# Editing a minibinder against a Streptomyces phosphopantetheine-binding protein

The starting design is a 65-residue minibinder that sets its three helices against a phosphopantetheine-binding protein from Streptomyces. All structures here, and the effect of every edit, are computed rather than measured.

Target: MPVDGTTAAEAVLAAFKDVTGDTAPRGLDTLPQDVGEWTSLAHVRLVHAIEQQLGCELPERFLAVGPSLGELAAAAGTGGGTA

Starting binder: MSREDAEAMERLLRKMGMSPESVESKKEAVERFREFISKYAGSEKDLDEMVKVFDAFIEMLLKNQ

Here is the predicted structure of the unmutated complex.
């Protein structure tokens, strides 16, 4: 299946559950402050999982904790390998 | 160390411009990782944790050589 916004969103939510062990409490609006388990290490694991699942490479700035799950999905869905 | 963690650390190693085959010194690789990841870690505690996981990854990598 080619990467698009719906597929990217699904991958990000699944990756979040795999990494943190719990479903994102606000879905794509979930922010790091909403989840205590979303540490910097968890974030790196999350970025890796997204990149592997979608076959993309997110810009390096996304290694920093801050973006919502929706923002990560948008970066991945637009072919986020331009970094 | 879990497979997922090892894969994530290897990907970060490659983002640093290194490869598993090119690592000769654990101390140097860990120092480079710390410098690299310090730009993204939100606290010194988080940085220390990430460095610890990377250290374990490199140790495992060198033992398998």
């Amino acid at each position: 299946m080619p990467v698009d916004g719906t597929t990217a969103a699904e991958a990000v939510l699944a990756a979040f559950k795999d990494v943190t062990g719990d479903t994102a409490p606000r879905g794509l609006d979930t922010l790091p402050q909403d989840v205590g388990e979303w540490t910097s290490l968890a974030h790196v694991r999350l970025v890796h999982a997204i990149e592997q699942q979608l076959g993309c490479e997110l810009p390096e700035r996304f290694l920093a904790v801050g973006p919502s799950l929706g923002e990560l999905a948008a970066a991945a869905g637009t072919g986020g390998g331009t970094a | 160390m879990s497979r997922e963690d090892a894969e994530a650390m290897e990907r970060l190693l490659r983002k640093m411009g290194m490869s598993p085959e090119s690592v000769e010194s654990k101390k140097e690789a860990v120092e480079r990782f710390r410098e690299f990841i310090s730009k993204y870690a939100g606290s010194e505690k988080d940085l220390d944790e990430m460095v610890k996981v990377f250290d374990a990854f490199i140790e495992m990598l060198l033992k398998n050589q």

Binder helix 1 lays E7 and A8 against target H48, and L12 against target V44 and L63. Around them, D5 pairs with target R45, R11 with target E51, and K15 with target E51 and E57. Helix 2 brings F36, K39 and Y40 to the target's E60, L63 and A64 patch. The binder's loop residue G42 and helix 3 residue D46 hydrogen-bond to target S40, while M50 and V53 cover target L41.

Each mutant is made from, and compared with, the best design so far, called the parent sequence.

## A29T

The A29T mutant is predicted to perform like the parent sequence. Neither alanine nor the β-branched threonine makes a lasting target contact from this helix 2 position. The edit is not kept.

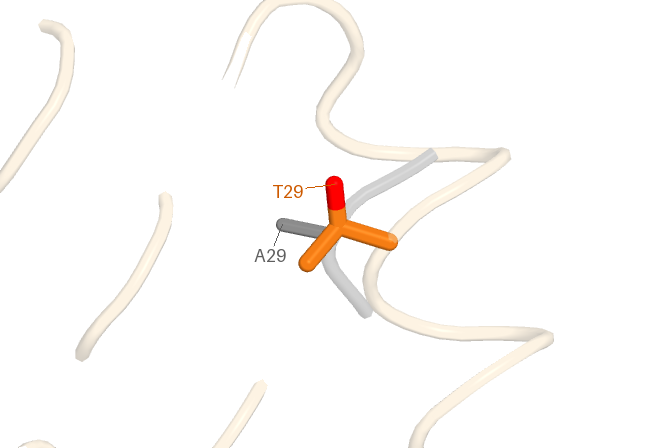
Binder edit A29T, with the old side chain gray and the new one orange; target residues, blue in close-ups, are too distant to appear here. Each close-up shows one of several predicted models, with close polar atoms joined by dashes; the text goes by what most predictions agree on, which may be fewer bonds.

## D55S

With D55S applied, predicted binding is maintained. This helix 3 position stays out of the interface as aspartate or serine, so its charge seems to matter little. The parent sequence stays as it is.

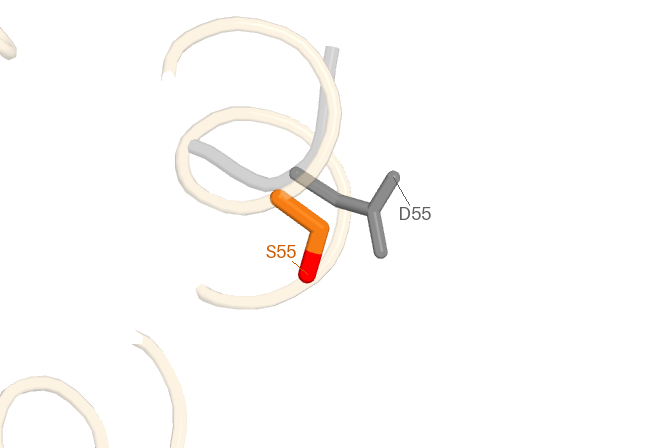
Binder edit D55S, with no target residue near enough to draw.

## E7L

For the E7L mutant, the modelled strength of binding persists. Glutamate rests against target H48, whereas leucine only grazes it. Binder A8 gains contact with target R45, and binder R11 loses its hydrogen bond to the target's C56 backbone. These shifts may be minor or may cancel, and E7 stays.

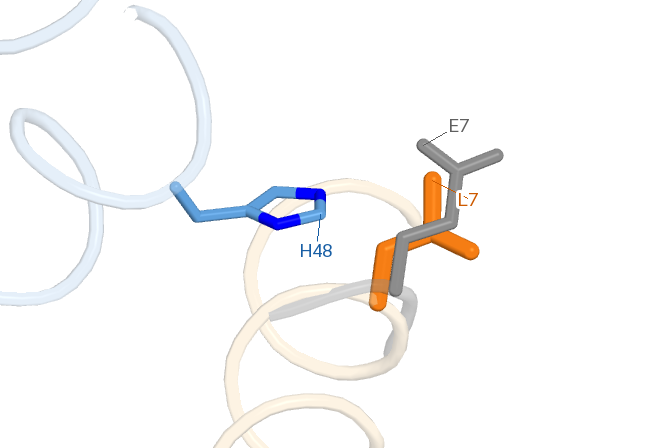
Binder edit E7L beside target H48.

## R11L

Under R11L, predicted affinity goes up. Arginine lies against target H48, forms a salt bridge with target E51 and reaches the target's C56 backbone. Leucine keeps only the histidine contact. Nearby, binder A8 trades target H48 for R45, binder E4 also meets that arginine, and binder K15 settles against target L63.

A compact hydrophobic side chain may let helix 1 seat better, outweighing polar bonds that must compete with water. R11L joins the parent sequence.

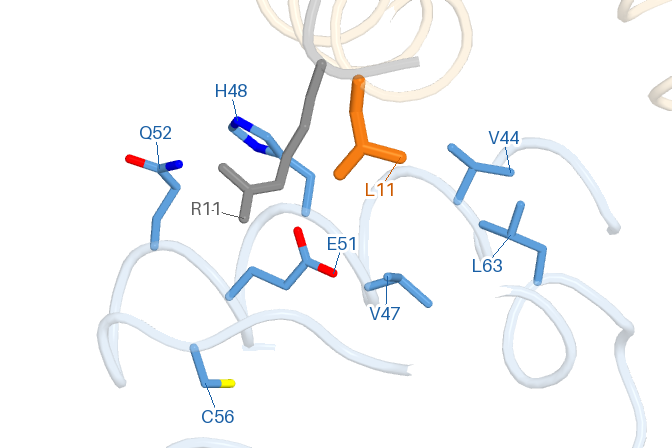
Binder edit R11L among target residues including V47, H48, E51 and C56.

## L12D

L12D is predicted to be strongly affinity-reducing. Leucine sits on target V44 and L63, but with aspartate the binder has no reliable placement, so there are no new contacts to read. The likely cost is stripping water from a charge pressed against hydrocarbon. L12 stays.

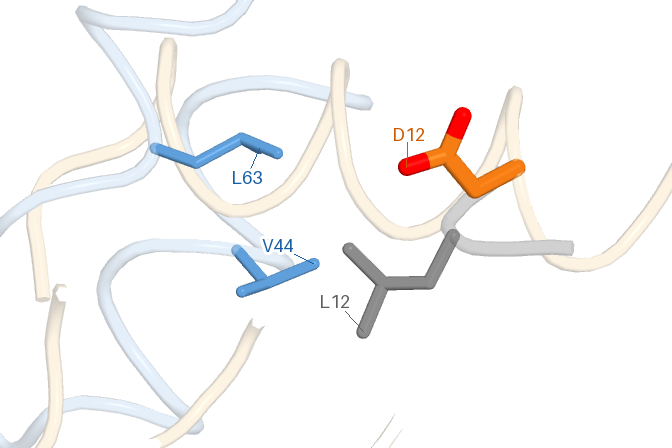
Binder edit L12D laid onto the parent sequence's pose, beside target V44 and L63.

## E4V+F36M+A41S

The E4V+F36M+A41S mutant is predicted to fall far short of the parent sequence. V4 still lies against target R45, and S41, like alanine, only brushes target S40. F36 covers target E60 and L63, whereas methionine merely skims the glutamate. Binder G42 also loses its backbone hydrogen bond to target S40.

Losing the broad aromatic face is a plausible cause, but the edits cannot be judged separately. None is kept.

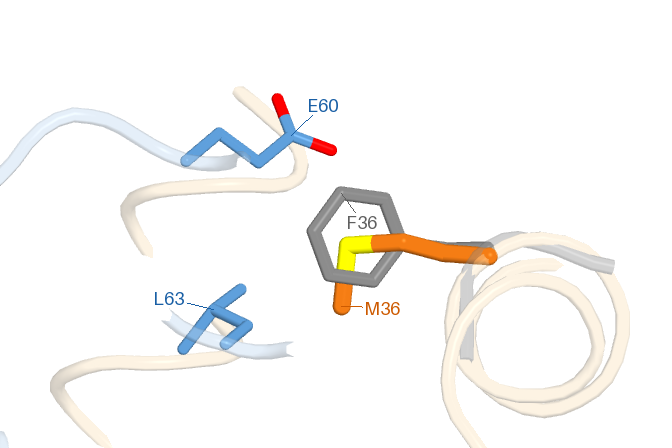
Binder edit F36M with target E60 and L63.

## L12F

With L12F applied, binding is expected to be greatly reduced. Phenylalanine touches target V44 and L63 just as leucine does, so the contacts do not explain the drop. Perhaps the larger, rigid ring fits the space poorly. Leucine is retained.

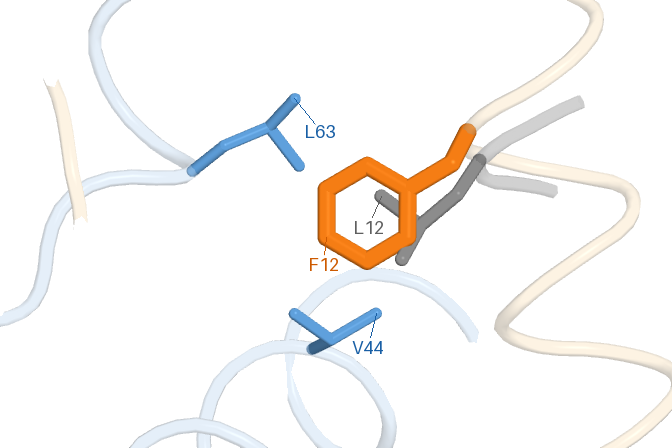
Binder edit L12F with target V44 and L63.

## M50Y

For the M50Y mutant, the computed strength of binding shrinks. Methionine on helix 3 lies across target S40 and L41. Tyrosine exchanges target L41 for V44 and hydrogen-bonds to the target's S40 backbone. Meanwhile, binder D46 loses its bond to that backbone, and binder G42 loses its bond to the same serine. The ring seems to disturb an existing network in making its own bond, and M50 stays.

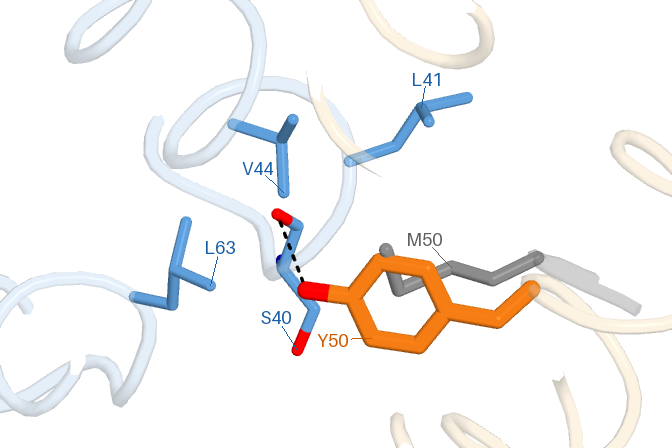
Binder edit M50Y with target S40, L41, V44 and L63.

## D5E

Under D5E, predicted affinity holds steady. Aspartate on helix 1 forms a salt bridge with target R45, while the longer glutamate gives this up and only grazes target L41. That ion pair therefore appears to contribute little. The edit is not carried forward.

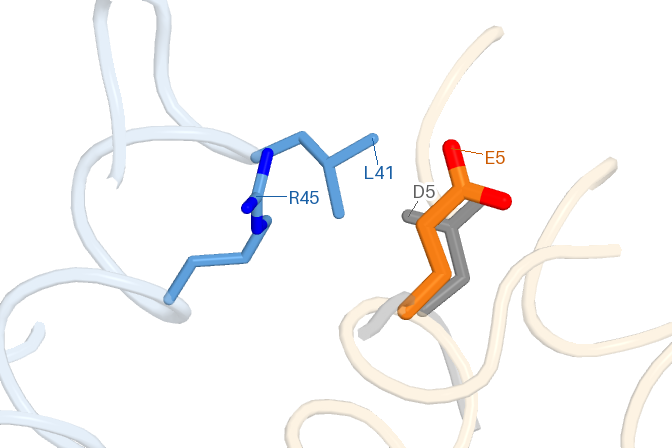
Binder edit D5E with target L41 and R45.

## A8H+L11M

A8H+L11M comes out as strongly affinity-reducing in the prediction. A8 fits against target V44 and R45, whereas histidine meets target R45 and H48. Methionine at 11 keeps leucine's contact with target H48 and adds V47, and binder E4 comes off target R45.

Bulk in place of a closely packed alanine could wedge helix 1 away, although the methionine may share the blame. Both edits are dropped.

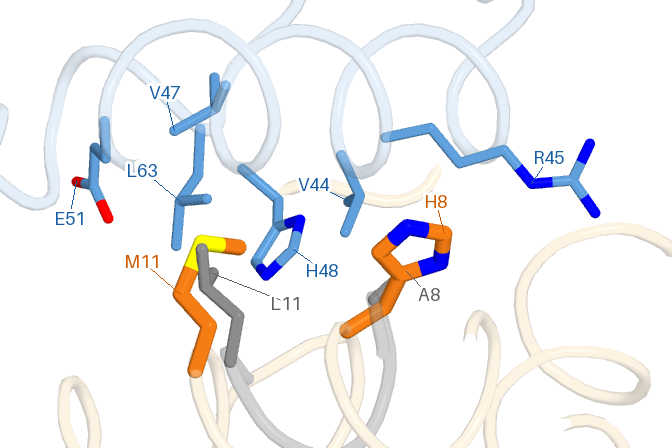
Binder edits A8H+L11M among target residues including V44, R45, V47 and H48.

## G42A+A56E

The G42A+A56E mutant is predicted to outperform the parent sequence. Loop residue 42 keeps its backbone hydrogen bond to target S40, and position 56 on helix 3 has no lasting target contact before or after, so the contacts leave the gain unexplained. Alanine might restrain the loop, or glutamate might suit an exposed helical site. Both edits enter the parent sequence.

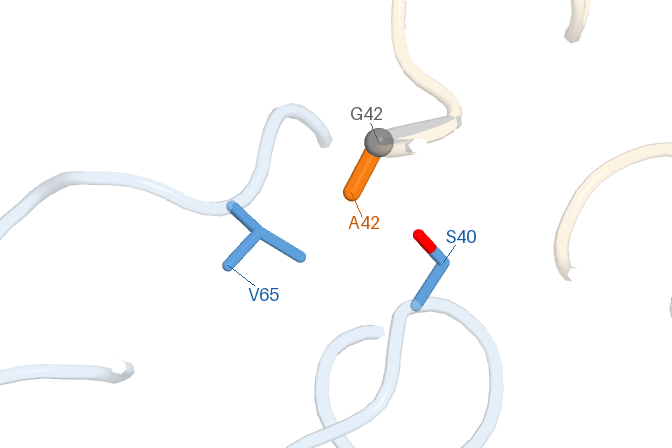
Binder edit G42A with target S40 and V65.

## D5N+E7D+K15H

With D5N+E7D+K15H applied, modelled binding is enhanced. N5 gives up the salt bridge to target R45, and D7 stays against target H48. K15 pairs with target E51, bonds to the target's L58 backbone and touches L63, whereas histidine lies against target E60 and L63. Binder R14 now forms salt bridges with target E51 and E57, and binder M50 loses contact with target V44.

Helix 1 may divide the work better this way, with arginine meeting the acids and histidine offering a flat packing face. No edit is isolated, and all three are carried forward.

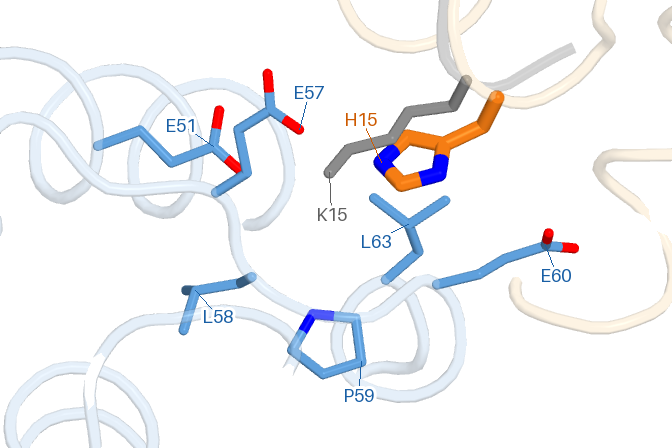
Binder edit K15H among target residues including E51, L58, E60 and L63.

## A8W+Y40R

For the A8W+Y40R mutant, the predicted strength of binding shrinks sharply. Tryptophan extends beyond alanine's footprint on target V44 and R45 to L41 and H48. Binder E4, D7 and L11, however, lose target R45, H48 and V47 respectively, which again suggests crowding.

On helix 2, Y40 hydrogen-bonds to target E60 and lies across it, L63 and A64. Arginine forms a salt bridge with that glutamate but keeps only the alanine packing. Either edit could be costly, and neither is kept.

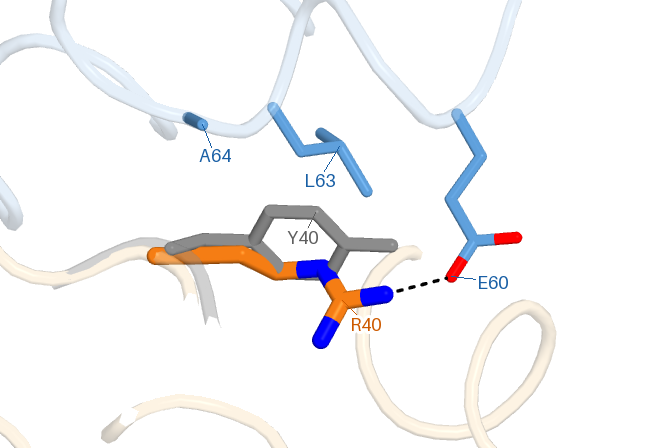
Binder edit Y40R with target E60, L63 and A64.

## N5F+Y40R

Under N5F+Y40R, computed affinity goes down steeply. Phenylalanine rests on target L41 and R45, which asparagine only brushes. R40 again pairs with target E60 and leaves target L63. Binder K39 loses its own bridge to that glutamate, perhaps through competition. Binder E4 and R14 lose packing against target R45 and E57 respectively, while binder D46 gains target T39.

Two large losses sharing Y40R suggest that a salt bridge cannot replace the tyrosine ring, though that edit never appears alone. The parent sequence is unchanged.

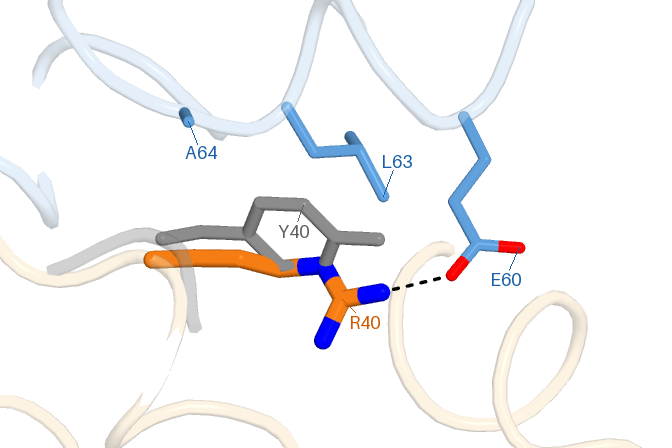
Binder edit Y40R in this mutant, beside target E60, L63 and A64.

## L12W

L12W is predicted to reduce affinity severely. Like leucine, tryptophan contacts target V44 and L63. Binder L11 now reaches target L63 too, but binder F36 and Y40 lose it, and binder K39 loses its bridge to target E60. The indole probably crowds helix 2 off its patch, which fits the idea that phenylalanine is also too bulky here. L12 stays.

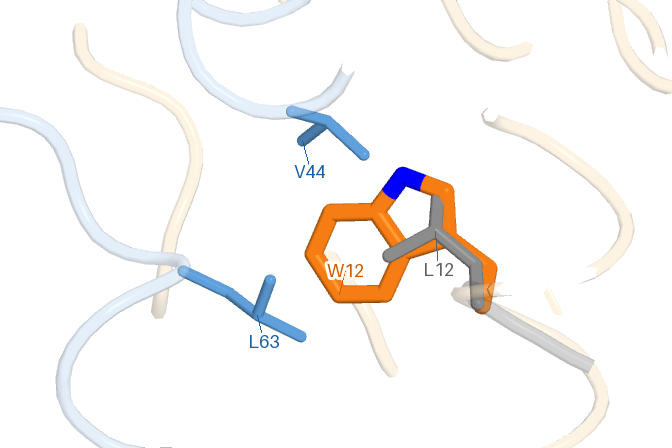
Binder edit L12W with target V44 and L63.

## D46Q+V53Q

The D46Q+V53Q mutant is expected to underperform the parent sequence. Q46 preserves aspartate's hydrogen bonding to target S40 and adds contact with target T39. Position 53 only skims target L41 as either residue, and binder E49 loses contact with that leucine. The lost packing or the missing negative charge may matter, but the contacts do not settle which edit is responsible. Neither is kept.

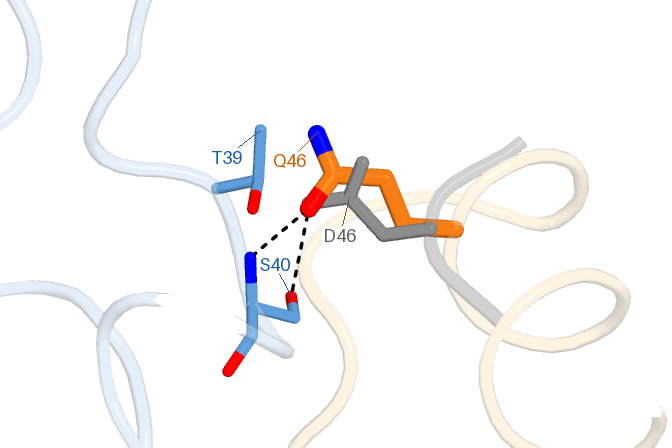
Binder edit D46Q with target T39 and S40.

## The final design: D5N+E7D+R11L+K15H+G42A+A56E

The best design overall combines R11L, G42A+A56E and D5N+E7D+K15H. It is predicted to bind far better than the starting design, and its interface is modelled with confidence.

Final binder: MSRENADAMELLLRHMGMSPESVESKKEAVERFREFISKYAASEKDLDEMVKVFDEFIEMLLKNQ

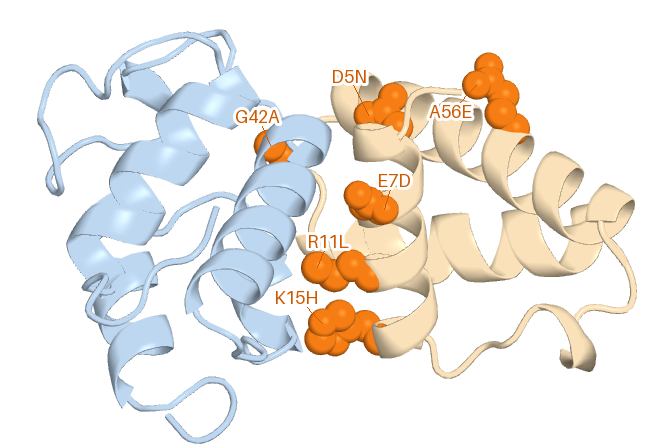
The whole final complex, with the target pale blue, the binder pale orange and side chains that differ from the start as orange spheres.

## What this target wants from a binder

The predictions favor a closely fitted hydrophobic center on helix 1. Binder position 12 prefers leucine over target V44 and L63, with aspartate, phenylalanine and tryptophan all faring far worse. At binder position 11, which ends up against target V47 and H48, leucine is favored over arginine. Position 8 probably needs to stay small, though larger residues appear there only alongside other edits.

On helix 2, the favored designs keep aromatic F36 and Y40 across target E60 and L63, with binder K39 pairing with the glutamate. This evidence also comes from combined edits. Around target S40 and L41, they keep hydrogen bonds from the binder's A42 backbone and D46, together with a flexible M50 rather than tyrosine.

The rim is more adaptable. The best design places binder R14 by target E51 and E57, and binder H15 against target E60 and L63, while the salt bridge to target R45 appears dispensable. Above all, the predictions argue against burying a charge in the center, and against bulky residues that win contacts at their neighbors' expense.